Designing a nanobody against a head decoration protein

How can a binder grip a surface where acidic loops lie beside nonpolar side chains? Carboxylates are costly to take out of water unless they find hydrogen bonds or positive charges, while nonpolar groups need a closely fitting cover. This site on a head decoration protein from Hyphomicrobiales poses both problems to a nanobody (VHH).

Target sequence: MATVLTQGKVDEGFLIGELNTRMSRETVTLAAGTYASGSVVISDEGGNYALATQALVDADVDGDATYAIVARNCSGTEAFPAAVIADTAAVKDSELVLGSGLTVAEVKPLLAKSKIKVRNAV

Starting nanobody: EVQLVESGGGVVQPGRSLRLSCAASGFTLKIRGSHWVRQAPGKGLEWIGNIIRDGSTNYNPSLKSLVTISRDDSTNTLYLQMNSLRAEDTAIYYCARFNIFAGGFAYWGKGTLVTVSS

Computed backbone of the complex, before any changes:
């Protein structure tokens, strides 16, 4: 077999540590689409998230949007429930999956608002 | 269902103060920034200011000395305190909520009329 199996992420491969799965994780609604483990997502209203892009981050004129990280690879043809890391965790910068236009440098302070520390992975 | 209901408007003499209220239901005000906007008769919308999650406020520079925005989390209510009212402050006052996915003010109340007259 000479296939390139995937650029895909291992479920929770971005996660260095978390306080407690019940404290750091939430079930949220993701907009329809395919999400890799480590995808940074944004919500305007609590509970409803979509992939964070530079355009959406820029649209957050009040700075009150909520950010989280998709725990496991998942997808849906309609909005669907999924687990995210939403609080008090440490994550590998190299394993984050960012929407169009975003960089790790830009998302690091955004995730810090939820006590999610982005660390350099060696 | 998201709802915003303004109240506290009425007729008031120049130089007086007035506090407007905005009761929110269907969402929690403290999670997101909330805004006050007004529209004088025959004019466009004028942004007054906002209050964001941490309680910080930003104001239209032309109104900054005359207005104060606050929020009561226990009653889920937004307030606009207006001082030293002038005839030019006559307008319909709205509270509004920005939505980043819509790219604009997606939710509005029906407004409360303030008339400043002798």

All structures and changes in binding here come from a computational model that assesses predicted interfaces; none is measured. Residues are numbered sequentially along each chain, without an antibody scheme.

At the start, the binder's CDR1 and CDR2 loops meet target Asp44, Asp62 and Asp64. Its CDR3 also reaches target Asp44 and covers nonpolar target residues such as Ile42 and Leu56. Every edit is to the binder, and each variant is compared with its parent, the best design so far.

1. Q: What follows from changing isoleucine 31 to asparagine, glycine 33 to histidine and arginine 53 to aspartate? A: The combination is computed to be strongly unfavorable, and the parent stays. In the parent, Gly33 and Arg53 hydrogen-bond to target Asp64, which Ile31 only grazes. The variant cannot be placed reliably, but an aspartate could repel that acid, and histidine may crowd it.

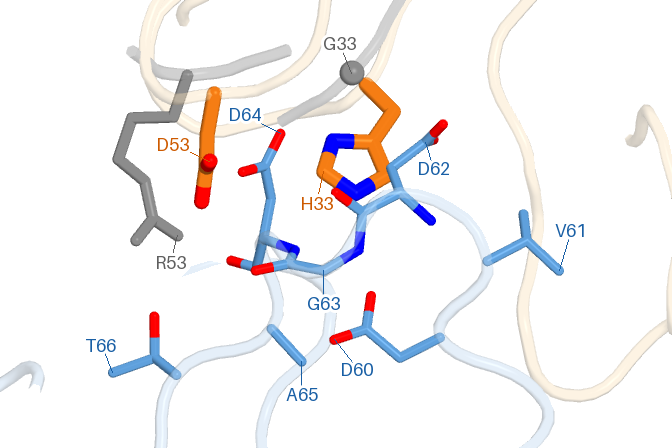
Arginine 53 to aspartate and glycine 33 to histidine, overlaid on the parent's pose, with old side chains gray, new ones orange and target residues Asp60 through Thr66 blue. In every panel, a dashed line is a polar contact in that particular model; only those that persist from model to model count as bonds in the text.

2. Q: How does arginine 32 to serine fare with tyrosine 107 to arginine? A: This pair is computed to be unfavorable and is dropped. Binder Arg32 forms a salt bridge with target Asp44 and hydrogen-bonds to its backbone, whereas Tyr107 has no lasting contact. No dependable complex emerges; a positive charge elsewhere apparently cannot replace a well-positioned one.

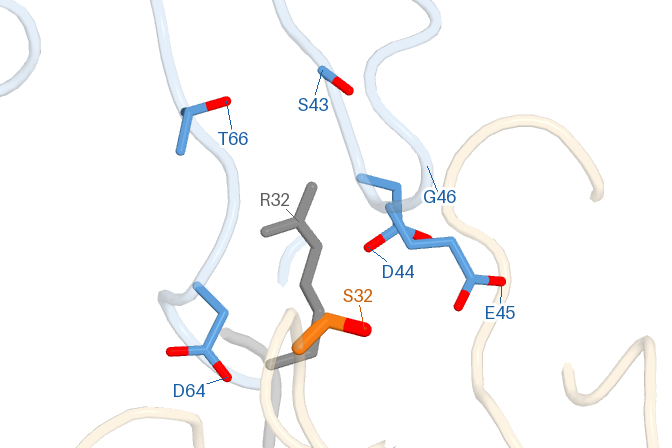
Arginine 32 to serine, near target Asp44, Glu45 and Asp64.

3. Q: What about histidine 35 to alanine, asparagine 50 to glutamine and phenylalanine 101 to tyrosine? A: They are computed to be very unfavorable, and the new contacts are uncertain. The parent's His35 and Asn50 hydrogen-bond to target Asp62, while Phe101 rests against target Ile42, Asp44, Ala50 and Leu56. Disturbing the carboxylate's partners or burying a hydroxyl could each be costly.

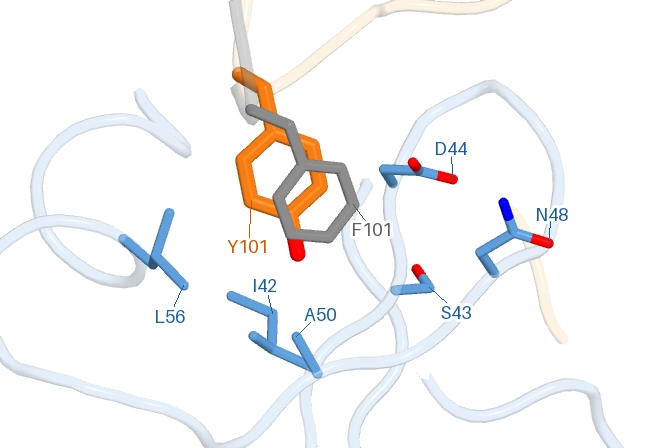
Phenylalanine 101 to tyrosine, among target Ile42, Asp44, Ala50 and Leu56.

4. Q: What comes of arginine 53 to lysine plus asparagine 99 to serine? A: The result is computed to be roughly neutral, so the parent is retained. Binder Lys53 keeps the backbone hydrogen bond to target Asp64, and Ser99 bonds to target Glu45 where asparagine bonded to Asp44. Binder Arg32 moves its salt bridge from target Asp44 to Asp64. These exchanges seem to balance.

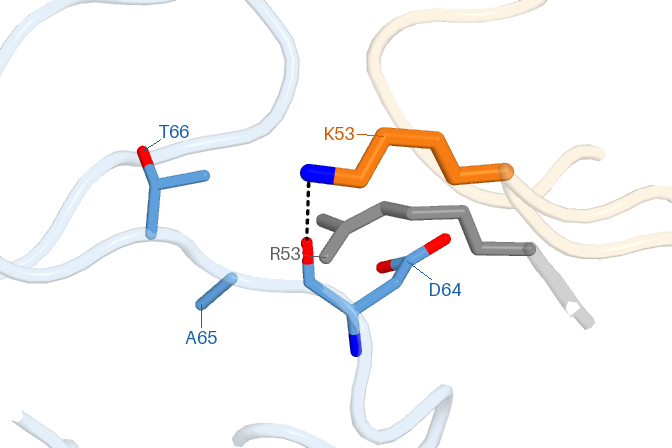
Arginine 53 to lysine, beside target Asp64, Ala65 and Thr66.

5. Q: How does the design respond to arginine 32 to asparagine, glycine 33 to alanine and histidine 35 to phenylalanine? A: The set is computed to be highly unfavorable. In the parent, these residues hydrogen-bond to target Asp44, Asp64 and Asp62, respectively. The variant's placement is unresolved, but losing a cation and a polar ring probably leaves those acids poorly partnered.

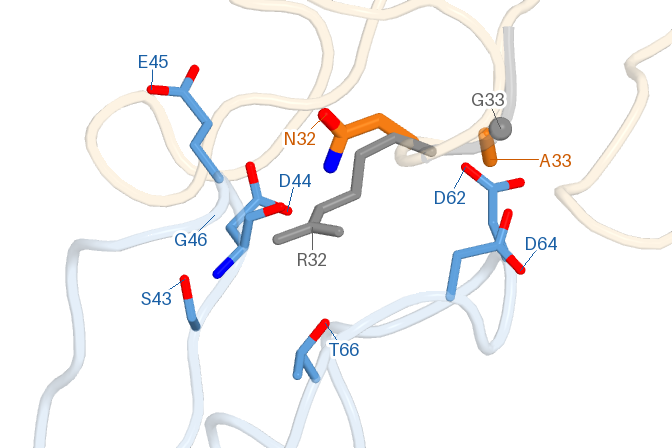
Arginine 32 to asparagine and glycine 33 to alanine, overlaid on the parent's pose near target Asp44, Asp62 and Asp64.

6. Q: What is the effect of isoleucine 31 to asparagine with glycine 33 to lysine? A: It is computed to be unfavorable, with no trustworthy bound structure. Lysine might seem suited to an acidic loop, and binder Ile31 makes little contact. However, Gly33 bonds to target Asp64 through its backbone, an approach that a side chain may obstruct.

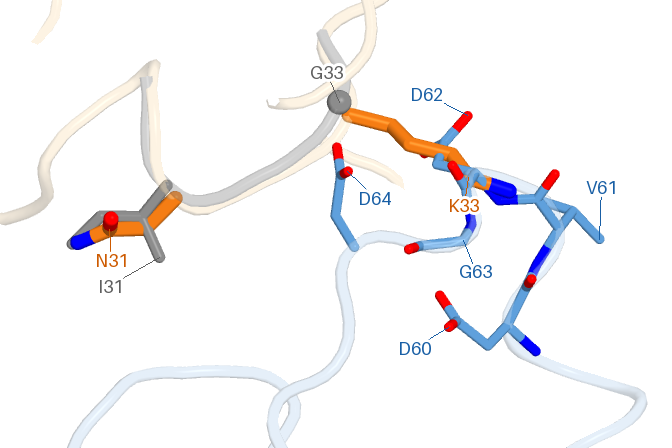
Glycine 33 to lysine and isoleucine 31 to asparagine, overlaid on the parent's pose beside target Asp60 through Asp64.

7. Q: Where do serine 34 to threonine and glycine 103 to glutamine lead? A: Together they are computed to be favorable, and this variant becomes the parent. Binder Gln103 reaches Ala59 on the target helix, where glycine had no steady contact; position 34 stays off the interface. Binder Arg32 gains salt bridges to target Glu45 and Asp64, while Arg53 loses its hydrogen bonds to the latter. Covering the helix may help, though neither edit is isolated.

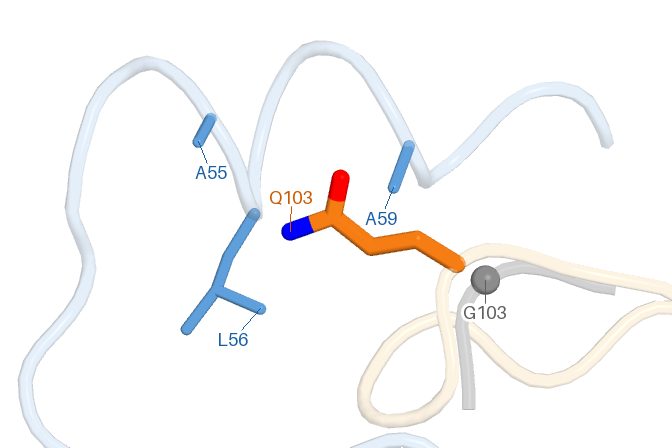
Glycine 103 to glutamine, by target Ala55, Leu56 and Ala59.

8. Q: What happens with isoleucine 31 to aspartate, isoleucine 52 to tyrosine and arginine 53 to lysine? A: The trio is computed to be favorable and is carried forward. Binder Asp31 has no persistent contact, Tyr52 leans on target Asp62 as isoleucine did, and Lys53 just brushes target Asp64. Binder Ile100 shifts from target Ile42 to Leu56 and Ala65. These contacts do not clearly explain the gain.

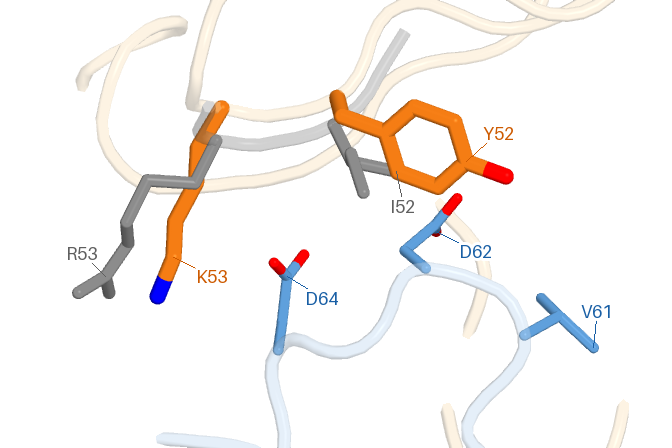
Isoleucine 52 to tyrosine and arginine 53 to lysine, near target Val61, Asp62 and Asp64.

9. Q: How do asparagine 50 to isoleucine, asparagine 99 to glycine and isoleucine 100 to leucine perform? A: This variant is computed to be strongly unfavorable and has no settled placement. The parent's asparagines hydrogen-bond to target Asp62 and Asp44, and neither replacement has a side-chain donor. Leucine may also fit differently where Ile100 meets target residues including Leu56 and Ala59.

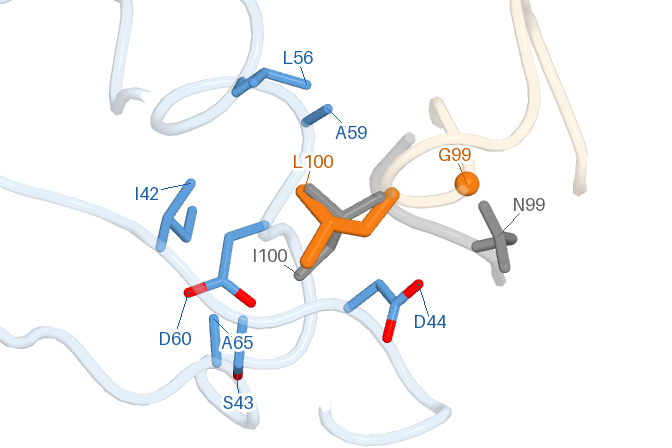
Isoleucine 100 to leucine and asparagine 99 to glycine, with target Asp44, Leu56, Ala59 and Asp60.

10. Q: What results from tyrosine 52 to isoleucine and glutamine 103 to tyrosine? A: The pair is computed to be favorable, giving a new parent. The restored Ile52 still lies against target Asp62. Binder Tyr103 spans target Ala55, Leu56 and Ala59, where glutamine met only Ala59. A broad ring over this nonpolar helix face is the likelier cause, although both edits arrive together.

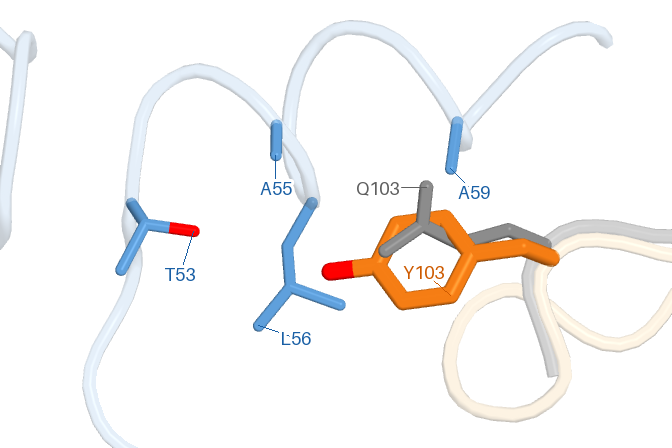
Glutamine 103 to tyrosine, beside target Thr53, Ala55, Leu56 and Ala59.

11. Q: What of asparagine 50 to tryptophan with isoleucine 100 to lysine? A: These edits are computed to be very unfavorable, leaving the binding geometry in doubt. Tryptophan may be too bulky where binder Asn50 bonds to target Asp62. Although Ile100 touches target Asp44 and Asp60, it also covers target Ala59 and Ala65, so lysine's charge might end up partly buried.

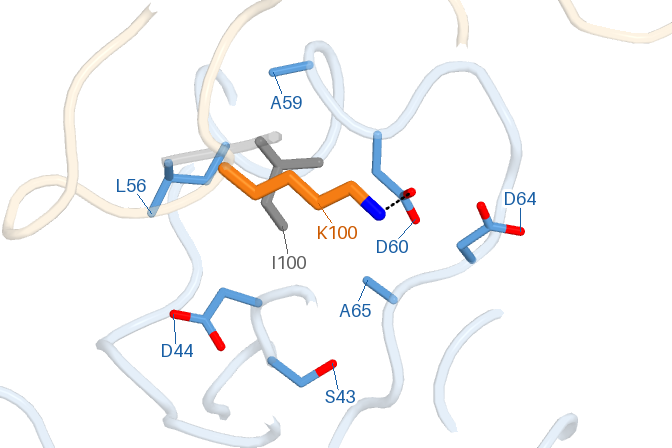
Isoleucine 100 to lysine, among target Asp44, Ala59, Asp60 and Ala65.

12. Q: How does asparagine 99 to serine combine with phenylalanine 101 to leucine? A: The outcome is computed to be strongly unfavorable. Binder Phe101 contacts target Ile42, Ser43, Asp44, Ala50 and Leu56; leucine retains only Leu56. Ser99 loses the hydrogen bond to target Asp44, though the Ile100 backbone gains one. Since serine appears in the neutral variant 4, on a different parent, the missing ring is the stronger suspect.

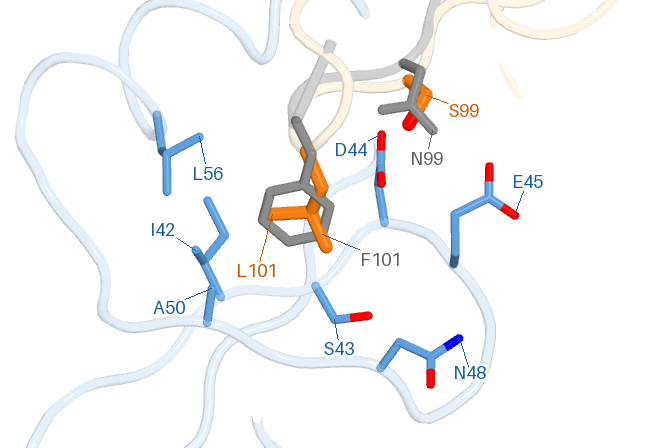
Phenylalanine 101 to leucine and asparagine 99 to serine, near target Ile42, Asp44, Ala50 and Leu56.

13. Q: What do glycine 33 to aspartate and tyrosine 103 to phenylalanine bring? A: They are computed to be highly unfavorable, and no reliable structure results. Phenylalanine preserves the ring that covers the target helix in the parent. Suspicion therefore falls on binder Asp33, which adds bulk and negative charge where glycine bonds to target Asp64.

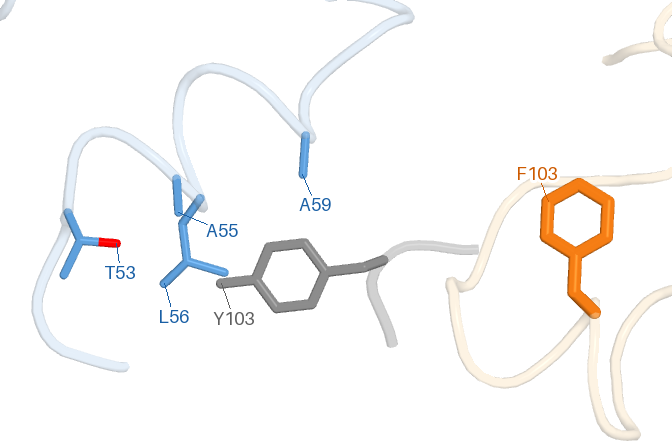
Tyrosine 103 to phenylalanine, overlaid on the parent's pose by target Ala55, Leu56 and Ala59.

14. Q: What follows from isoleucine 52 to valine, arginine 97 to tyrosine and isoleucine 100 to histidine? A: The combination is computed to be sharply unfavorable, with its contacts undetermined. Tyrosine cannot reproduce the parent's salt bridge from Arg97 to target Glu45. Valine may offer target Asp62 less cover, and histidine brings polarity beside target Ala59.

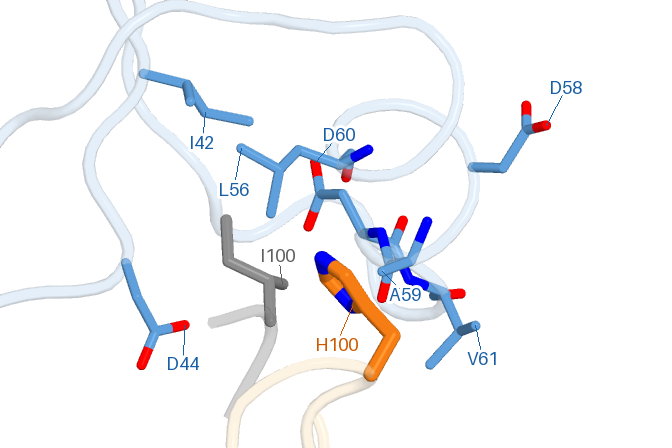
Isoleucine 100 to histidine, overlaid on the parent's pose near target Asp44, Ala59 and Asp60.

15. Q: How does asparagine 50 to glycine fare alongside arginine 97 to leucine? A: This pairing is computed to be very unfavorable. It removes the groups that hydrogen-bond to target Asp62 and form a salt bridge with target Glu45. The model finds no convincing arrangement, plausibly because separate acidic loops lose partners at once.

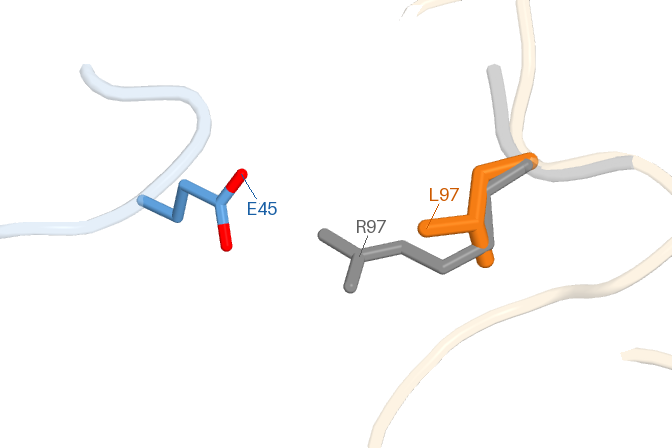
Arginine 97 to leucine, overlaid on the parent's pose beside target Glu45.

16. Q: What happens on changing isoleucine 100 to tryptophan and tyrosine 103 to tryptophan? A: The change is computed to be strongly unfavorable. Both parent residues touch target Ala59, so two larger rings may compete for space at the helix. That remains an inference, as the variant cannot be positioned with confidence.

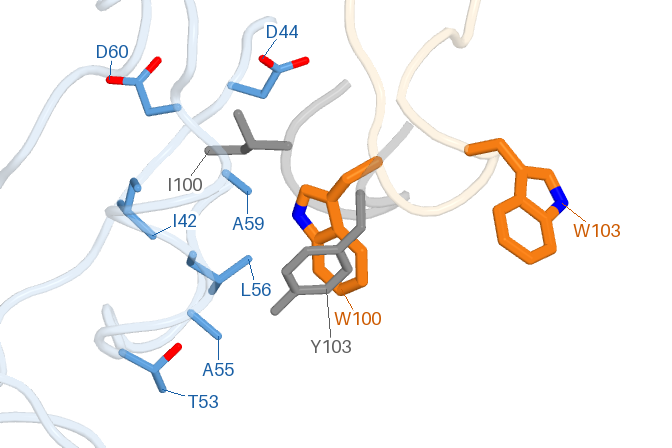
Isoleucine 100 to tryptophan and tyrosine 103 to tryptophan, overlaid on the parent's pose with target Asp44, Ala55, Leu56 and Ala59.

17. Q: What comes of glycine 33 to lysine with asparagine 50 to isoleucine? A: The pair is computed to be highly unfavorable, and the parent stands. The new interface is uncertain. Lysine may disrupt the backbone hydrogen bond to target Asp64, while isoleucine cannot supply asparagine's bond to target Asp62.

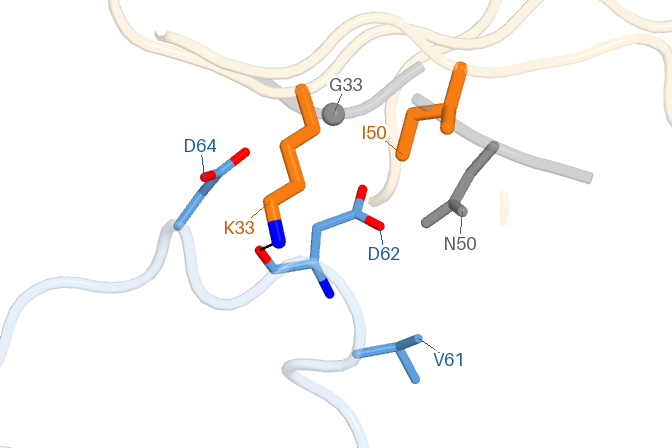
Glycine 33 to lysine and asparagine 50 to isoleucine, near target Val61, Asp62 and Asp64.

The best design overall is variant 10: EVQLVESGGGVVQPGRSLRLSCAASGFTLKDRGTHWVRQAPGKGLEWIGNIIKDGSTNYNPSLKSLVTISRDDSTNTLYLQMNSLRAEDTAIYYCARFNIFAYGFAYWGKGTLVTVSS

It differs from the start by isoleucine 31 to aspartate, serine 34 to threonine, arginine 53 to lysine and glycine 103 to tyrosine. Its binding is computed to be far more favorable than the start's, and its interface is predicted with confidence.

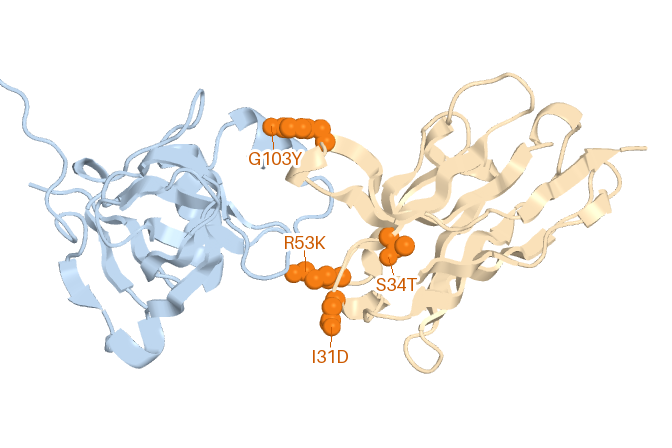
The whole final complex, with the target pale blue, the binder pale orange and side chains that differ from the start as orange spheres.

What, then, does this target want? For its acidic loops, the predictions favor well-placed cations and hydrogen-bond donors. Binder Arg32 pairs with target Asp44 and Asp64, and binder Arg97 with target Glu45. Binder His35 and Asn50 serve target Asp62, while the backbone of binder Gly33 meets target Asp64.

For the nonpolar patch, they favor a compact, branched isoleucine at binder position 100, phenylalanine at 101 against target Ile42, Ala50 and Leu56, and tyrosine at 103 across the helix. Binder positions 31, 52 and 53 appear more accommodating.

The predictions disfavor variants that put a side chain at position 33, strip the acids of their partners, or replace binder Ile100 or Phe101, even with similar residues. Because these edits always come in combination, the individual costs are inferred, but the pattern favors keeping the polar network intact while extending nonpolar cover over the target helix.